User: The target is the LTXXQ motif protein from Bacteroidota.

Target sequence: MKRKLFILGLMIFTAMSLSAQLPKFMELSPEVRAKTHTEWMITTLKLNPNLSEKIYSINLQFAKEVEPVKSDEISKFKKIKIIRNADGERLKQFKTFMTPDQVETYIQKRKELFDEERKREKESAKN

Starting binder sequence: EEEEEELASASPSKWVILDIAMTSLGDLIDERKEARGGDDDEEEEEAELDAFDEVIEMIDKLLEQ

Backbone model:
């Protein structure tokens, strides 16, 4: 006789803690994630707004391709590969209509945002 | 305190930061590989897993705030 049926009642109590471990970010639809990233790109890079639909379509493809990363059934190494492949494809597509300077600026600006958040986290821990 | 009344719109900058963190994983791995010199494939794989864990932890912390 297994204790899993008996533990079901306890799991309801602890489910509130376990739901905090689920990546809430990945529960947002790929459409919302793509829209948010696109708006940031248009604003930050000062791109012509008429590029919005093309950039959105590319970011939507990225968002859909990384969906499997939320699964606990694949290894971390495979998740890394999925993300890197999807981003590489995205950059390749941007290069078909963005200038080399625009692509370089995009990469630099996203790196700056990432580094700023890491620095902010480090400063919070220090204080 | 207004914990029970969450505004319908979370800050777009938070969601962008989370998406950027995932996007930057490859860049972080490449940056650390370049600094290390890349002389051992098994050390490289361990460093990739460490970078992944760091990015996931950063995402989790941002979601908790």
């Amino acid at each position: 006789m297994k204790r899993k049926l008996f533990i079901l009642g306890l799991m309801i109590f602890t489910a509130m803690s376990l739901s905090a471990q689920l990546p809430k970010f990945m529960e947002l639809s790929p459409e919302v994630r793509a829209k948010t990233h696109t708006e940031w790109m248009i604003t930050t890079l000062k791109l012509n707004p008429n590029l919005s639909e093309k950039i959105y379509s590319i970011n939507l493809q990225f968002a859909k391709e990384v969906e499997p990363v939320k699964s606990d059934e694949i290894s971390k190494f495979k998740k890394i590969k999925i993300i890197r492949n999807a981003d590489g494809e995205r950059l390749k597509q941007f290069k078909t209509f963005m200038t080399p300077d625009q692509v370089e600026t995009y990469i630099q600006k996203r790196k700056e945002l990432f580094d700023e958040e890491r620095k902010r986290e480090k400063e919070s821990a220090k204080n | 305190e207004e914990e029970e009344e969450e505004l319908a719109s979370a800050s777009p900058s938070k969601w962008v930061i989370l998406d950027i963190a995932m996007t930057s994983l490859g860049d972080l791995i490449d940056e650390r590989k370049e600094a290390r010199g890349g002389d051992d494939d098994e050390e490289e794989e361990e460093a990739e897993l460490d970078a992944f864990d760091e990015v996931i932890e950063m995402i989790d912390k941002l979601l908790e705030q």

Expert: All structures and binding effects here are computational predictions, with no experimental measurements behind them.

User: What happens with isoleucine 17 to valine, isoleucine 29 to phenylalanine and phenylalanine 52 to leucine in the binder?

Expert: Predicted binding is reduced, so the starting design remains the current lead. There, Ile17 in helix 1 rests on the target's Leu113 and Glu117, Ile29 grazes Ile80 and Arg84, and Phe52 in helix 2 lies against Lys76, Lys79 and Ile80. Shrinking two packing residues may cost coverage, but the variant cannot be placed reliably.

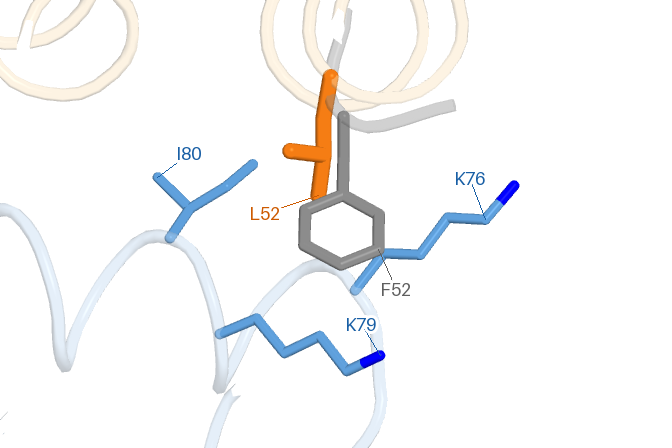
Phenylalanine 52 to leucine beside Lys76, Lys79 and Ile80, with the old side chain gray, the new one orange and target residues blue. Throughout, dashed lines are the polar contacts of just the one model drawn; the text counts only contacts that most of the models share.

User: How about alanine 21 to valine, glutamate 31 to alanine and leucine 49 to arginine?

Expert: Predicted binding is essentially unchanged, and the lead stays. Valine keeps position 21 against the target's Phe114, and Glu31 had little contact to lose. Arg49 only brushes Lys76 and Phe77, which leucine covered. The binder's Thr23 also trades its contacts with Arg90 and Arg110 for one with Phe62.

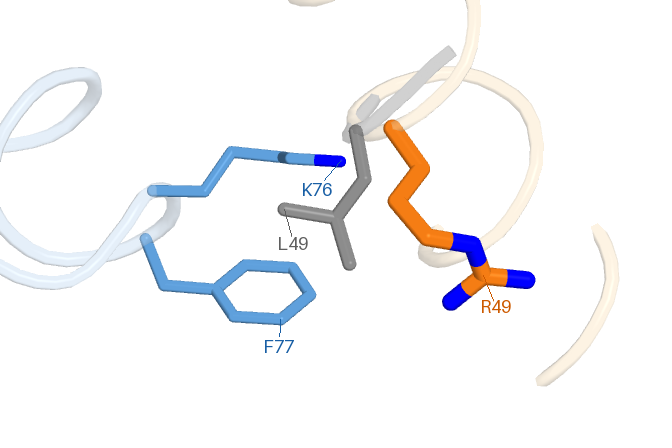
Leucine 49 to arginine near the target's Lys76 and Phe77, with the old binder overlaid on the new pose.

User: And alanine 21 to methionine with serine 24 to tryptophan?

Expert: The modelled interface deteriorates, and the pair is dropped. Both small helix 1 residues sit against the target's Phe114. Larger ones plausibly crowd that ring, though no dependable pose emerges to confirm it.

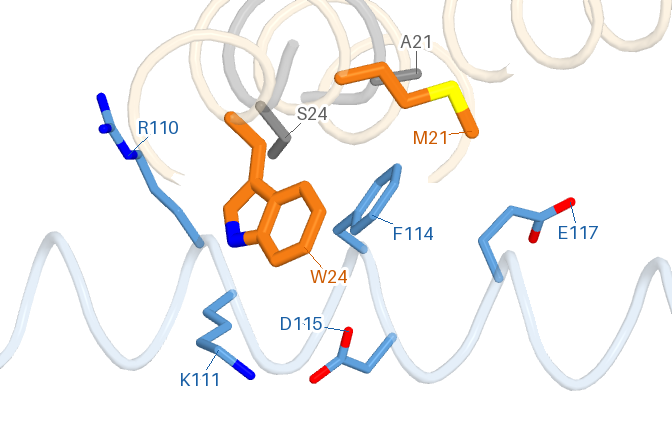
Serine 24 to tryptophan and alanine 21 to methionine near the target's Arg110, Lys111 and Phe114.

User: What about glutamate 2 to valine, leucine 18 to isoleucine and leucine 62 to valine?

Expert: Predicted affinity increases, making this the current lead. Position 18 still meets the target's Phe25, position 62 in helix 2 still meets Glu117, and position 2, in a loop, has no lasting contact. With the same partners retained, the contacts don't explain the gain.

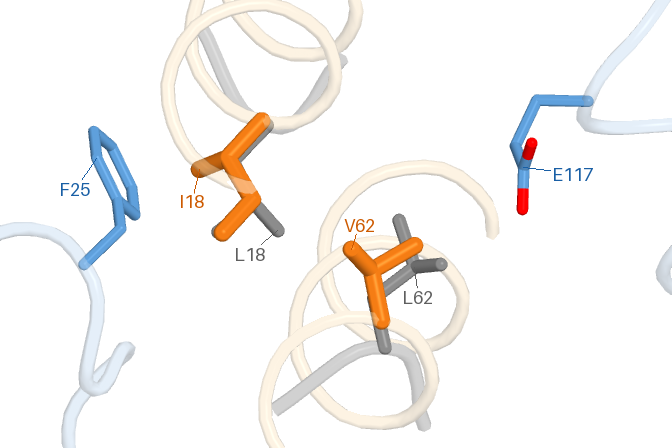
Leucine 62 to valine and leucine 18 to isoleucine with the target's Glu117 and Phe25.

User: What follows from glutamate 4 to valine and isoleucine 18 to alanine?

Expert: The modelled interface improves, and both substitutions are carried forward. Position 4 stays off the target. Alanine still reaches the target's Phe25, suggesting that a methyl group suffices there. The binder's Ile17 also regains a contact with Leu113 that the previous lead had lost.

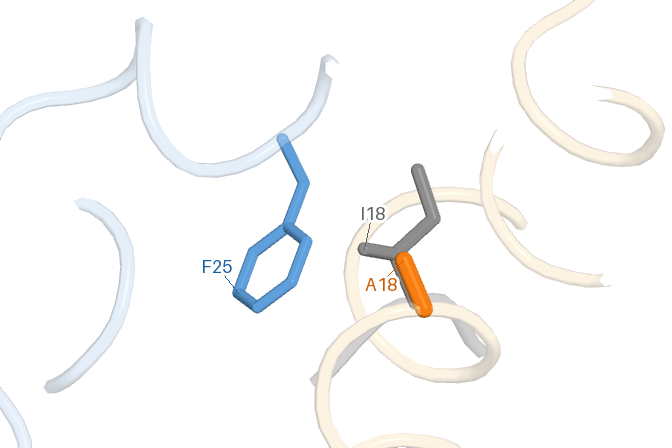
Isoleucine 18 to alanine beside the target's Phe25.

User: How do valine 16 to proline and isoleucine 59 to asparagine fare?

Expert: Predicted affinity decreases sharply, so neither is kept. Pro16 retains valine's contacts with the target's Thr36 and Trp40, but lacks a backbone NH and may strain helix 1. Asn59 stays against Phe25 and adds hydrogen bonds to the backbone of Lys24 and Phe25, which may not repay burying a polar group.

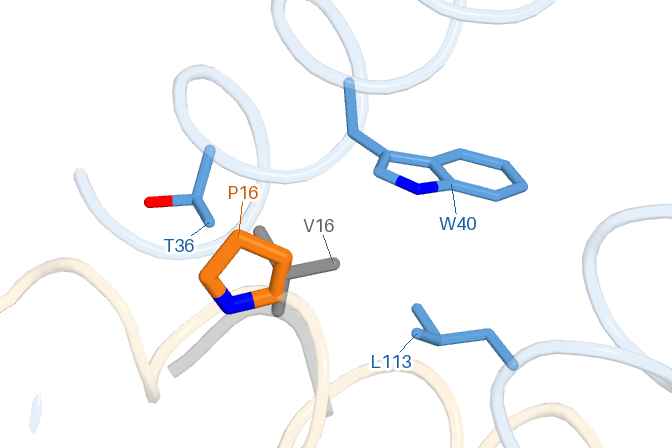
Valine 16 to proline near the target's Thr36, Trp40 and Leu113.

User: What about lysine 33 to isoleucine and arginine 36 to threonine?

Expert: Predicted binding is about the same, and the lead stands. Neither helix 1 position holds a contact with the target before or after, which probably explains the indifference.

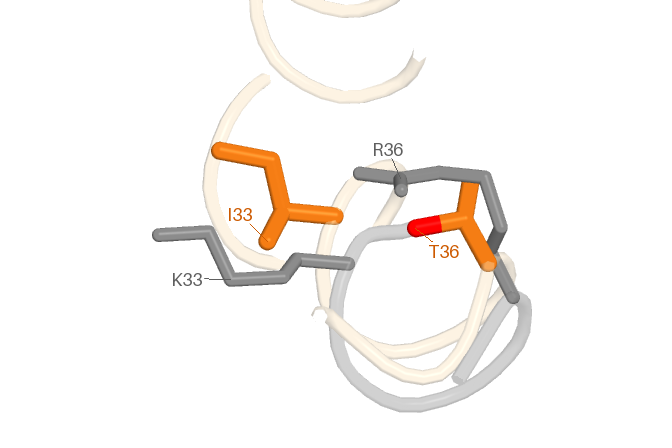
Lysine 33 to isoleucine and arginine 36 to threonine, with no target residue close enough to draw.

User: And threonine 23 to valine, glutamate 48 to methionine and valine 55 to tyrosine?

Expert: This is expected to hurt greatly, and is set aside. Valine packs near the target's Phe62, Asp87 and Arg110, but lacks the hydroxyl that bonded to Arg90. In helix 2, Met48 loses a faint contact, while Tyr55 presses on Phe114 and Arg118. The binder's Ile20 leaves Phe114, perhaps displaced by that added bulk.

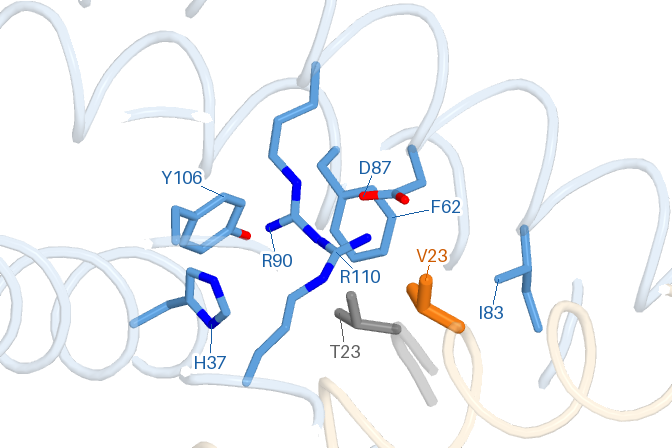
Threonine 23 to valine among the target's Phe62, Asp87, Arg90 and Arg110.

User: What do proline 12 to lysine, phenylalanine 52 to tyrosine and leucine 63 to methionine do?

Expert: Predicted binding is improved, and this becomes the current lead. Lys12 forms a salt bridge with the target's Glu39, where proline had no steady partner. Tyr52 keeps the ring against Lys76, Lys79 and Ile80, and its hydroxyl may suit the lysines' polar tips. Met63 preserves packing with Lys24 and Phe25. Any of the three could contribute.

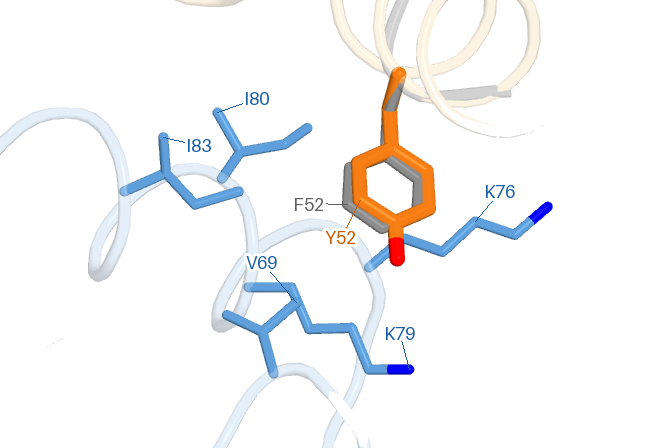
Phenylalanine 52 to tyrosine beside the target's Lys76, Lys79 and Ile80.

User: How about serine 11 to alanine, lysine 14 to arginine, methionine 22 to leucine and glutamate 48 to glutamine?

Expert: Together they are expected to help, and all four join the lead. Positions 11 and 14 make no steady contact, and 48 still skims the target's Phe77 and Ile80. Leu22 keeps only Ile83, whereas methionine also reached Phe25, Met26 and Val66, and the binder's Lys12 loses its salt bridge. The contacts leave this gain unexplained.

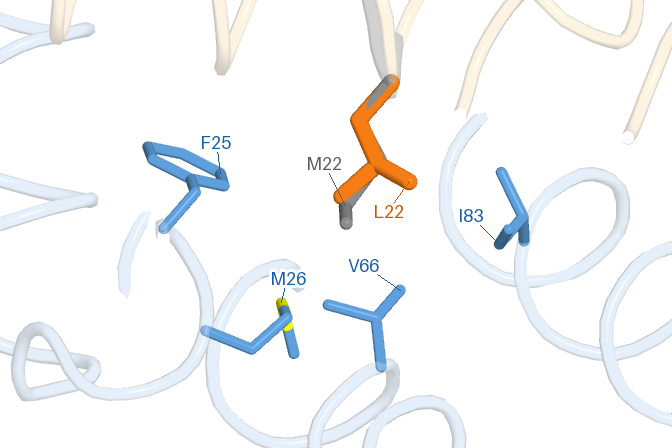
Methionine 22 to leucine near the target's Phe25, Met26, Val66 and Ile83.

User: And tryptophan 15 to isoleucine with alanine 21 to isoleucine?

Expert: Predicted affinity holds roughly level, so the lead is retained. Ile15 keeps the target's Leu28 and exchanges Val32 for Thr36, while Ile21 stays on Phe114. The binder's Val55 loses Phe114, but Ala11 and Arg14 reach the target's Leu22 and Lys12 regains Glu39, so gains may offset losses.

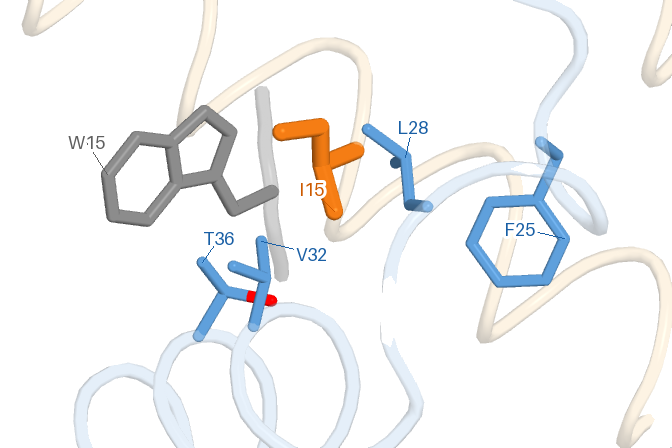
Tryptophan 15 to isoleucine near the target's Leu28, Val32 and Thr36.

User: What about threonine 23 to aspartate and glutamate 31 to phenylalanine?

Expert: The modelled interface deteriorates badly, and both are discarded. Asp23 gains a salt bridge with the target's Arg90 and a hydrogen bond to His37, but gives up packing on Arg110. Enclosing a charge near Phe62 and Asp87 may cost more than those bonds return. Phe31 finds no partner, and the binder's Ile20 again leaves Phe114.

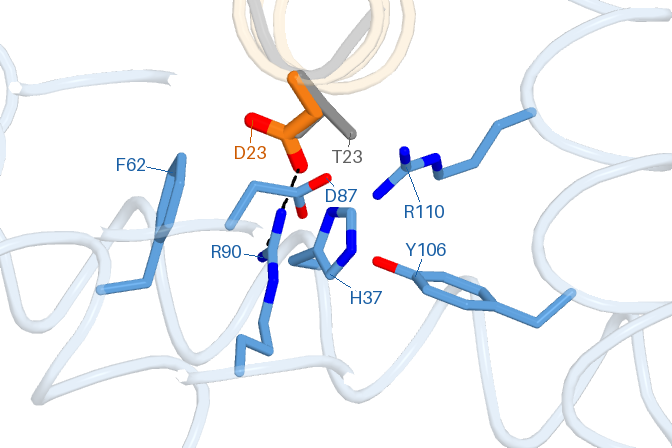
Threonine 23 to aspartate among the target's His37, Phe62, Asp87 and Arg90.

User: How do aspartate 19 to threonine, isoleucine 20 to valine, glutamine 48 to arginine and methionine 63 to tryptophan fare?

Expert: Predicted binding is greatly reduced, leaving the lead in place. Thr19 loses the hydrogen bond to the target's His37, and the shorter Val20 no longer reaches Phe114. Arg48 hardly engages. Trp63 spreads over Pro23, Lys24, Phe25 and Leu28, apparently without making up for the losses in helix 1.

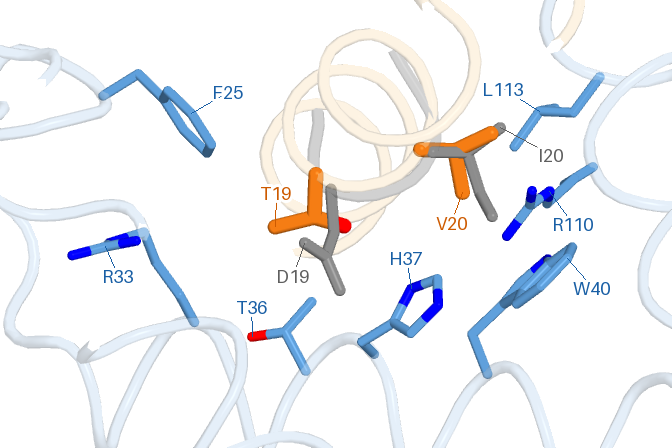
Isoleucine 20 to valine and aspartate 19 to threonine near the target's Phe25, His37 and Trp40.

User: And serine 13 to methionine, alanine 21 to isoleucine and aspartate 53 to asparagine?

Expert: Predicted affinity decreases, so none is adopted. Met13 stays clear of the target. Ile21 meets the target's Phe114, while the binder's Val55 loses it. In helix 2, Asn53 turns a salt bridge with Lys76 into a hydrogen bond, probably weakening the attraction.

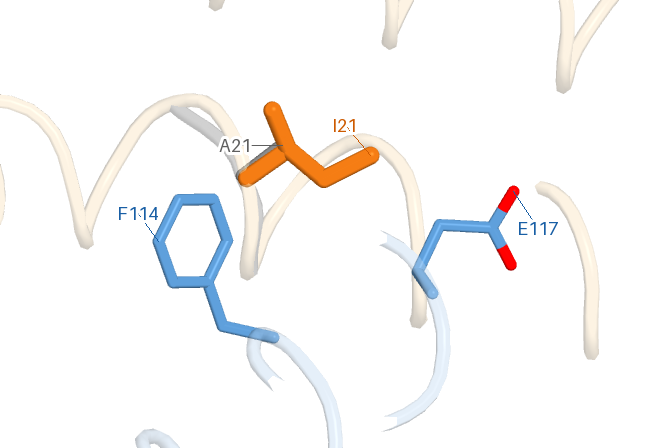
Alanine 21 to isoleucine beside the target's Phe114 and Glu117.

User: What happens with aspartate 30 to glutamate and glutamate 64 to serine?

Expert: The pair is expected to hurt, and the lead stays. Glu30 keeps the salt bridge with the target's Arg84, and Ser64 adds a hydrogen bond to Lys24. The contacts show no cause, although the longer acid may pay more to hold still.

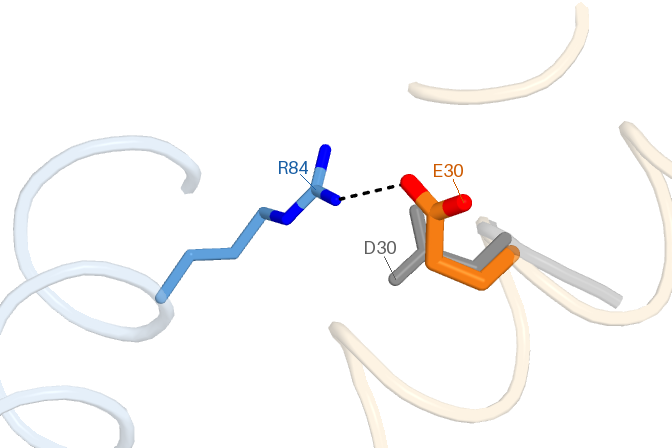
Aspartate 30 to glutamate beside the target's Arg84.

User: How about isoleucine 17 to arginine, serine 24 to phenylalanine, glycine 26 to glutamate and glutamate 64 to valine?

Expert: Predicted binding falls steeply, and the variant is dropped. Arg17 pairs with the target's Glu117 but approaches the like-charged Arg120. Glu26 pairs with Arg84, and Val64 touches nothing steadily. Phe24 extends beyond Phe114 to Arg110 and Lys111, possibly wedging helix 1 outward, since Ile20 loses Phe114 and Thr23 loses its bond to Arg90.

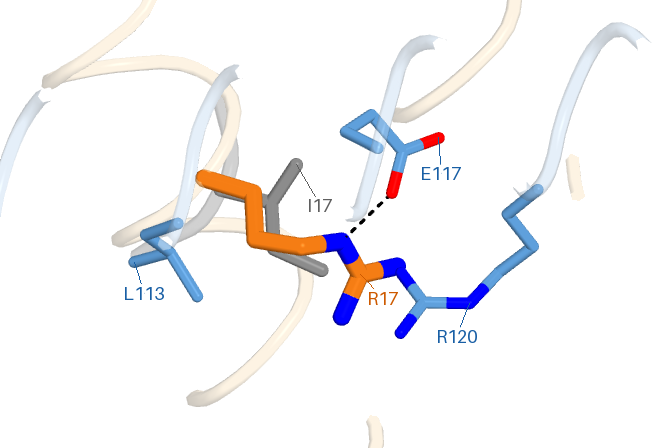
Isoleucine 17 to arginine near the target's Leu113, Glu117 and Arg120.

User: And isoleucine 20 to phenylalanine, alanine 21 to glutamine, threonine 23 to tryptophan and tyrosine 52 to tryptophan?

Expert: The modelled interface deteriorates severely, so nothing carries over. All four enlarge residues already seated on the target, including Ile20 amid Trp40, Arg110, Leu113 and Phe114. Overfilling is plausible, but the pose is too uncertain to assign new contacts.

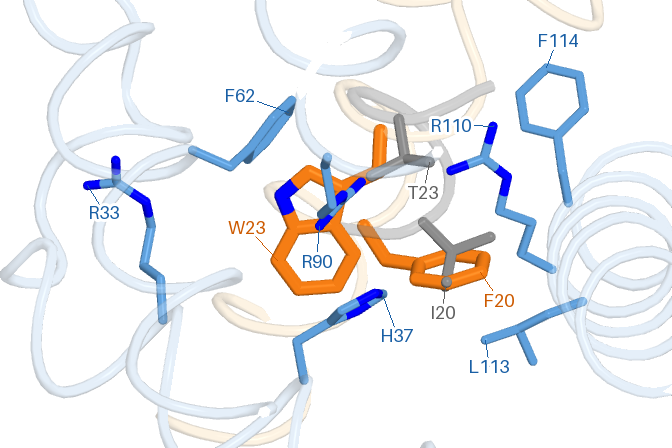
Threonine 23 to tryptophan and isoleucine 20 to phenylalanine near the target's His37, Arg90, Arg110 and Phe114.

User: What about alanine 21 to isoleucine with aspartate 30 to glutamate?

Expert: Predicted binding is reduced, and the lead holds. The two positions keep their target partners, Phe114 and Arg84, but the binder's Asp27 loses its salt bridge with Arg110. Two like-charge approaches also disappear, so the contacts give a mixed picture.

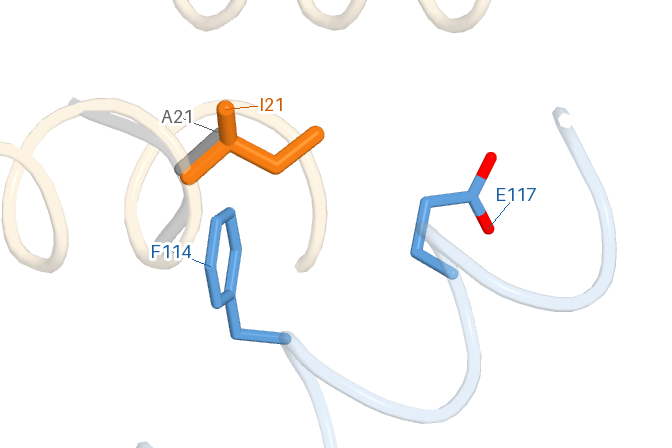
Alanine 21 to isoleucine with the target's Phe114 and Glu117.

User: How do lysine 12 to glutamate, isoleucine 17 to methionine, leucine 25 to phenylalanine and valine 62 to leucine fare?

Expert: Predicted affinity decreases greatly, and none is kept. Glu12 puts a negative charge near the target's Glu39. Met17 adds Leu113, Phe25 adds Arg84 to leucine's contacts with Ile80 and Ile83, and Leu62 stays on Glu117. Repulsion or crowding could be responsible.

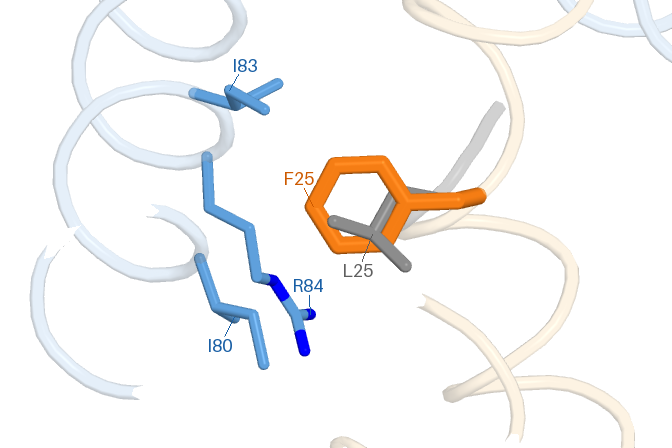
Leucine 25 to phenylalanine beside the target's Ile80, Ile83 and Arg84.

User: Which design is best overall?

Expert: It is the lead that gained Ala11, Arg14, Leu22 and Gln48, on top of Val2, Val4, Lys12, Ala18, Tyr52, Val62 and Met63. Its predicted binding is far better than the start's, with a confidently modelled interface.

Its sequence is: EVEVEELASAAKSRWVIADIALTSLGDLIDERKEARGGDDDEEEEEAQLDAYDEVIEMIDKVMEQ

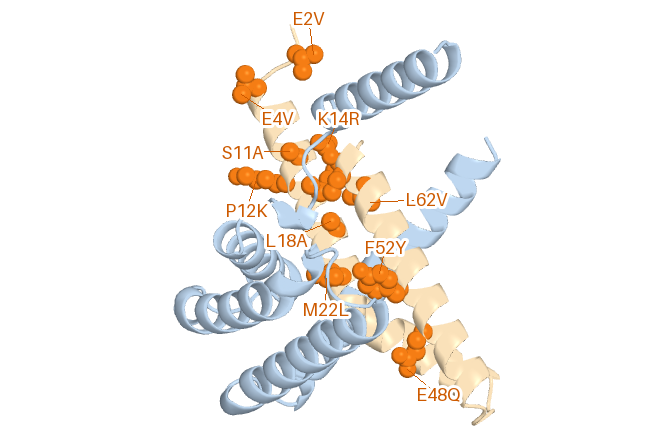
The whole final complex, target pale blue and binder pale orange, with side chains that differ from the start as orange spheres.

User: What does this target want from a binder?

Expert: The predictions favor close hydrophobic packing of modest size along helix 1: the binder's Val16 on Trp40, Ile20 between Trp40 and Phe114, Leu22 and Leu25 on Ile83, and small residues at 18, 21 and 24. Helix 2 contributes Tyr52 against Lys76, Lys79 and Ile80, Met58 against Phe114, and Ile59 and Met63 against Phe25.

For polar contacts, they favor Asp19 toward the target's His37, a small neutral hydroxyl at 23 toward Arg90, and acids at 27, 30, 53 and 54 facing Arg110, Arg84, Lys76 and Arg118.

They disfavor aromatic bulk at 23 and 24, an acid at 12 or 23, proline at 16, and changes that separate the binder's Ile20 from Phe114. Because the substitutions come in groups, each preference is an inference, and extra contacts alone are no assurance of better predicted binding.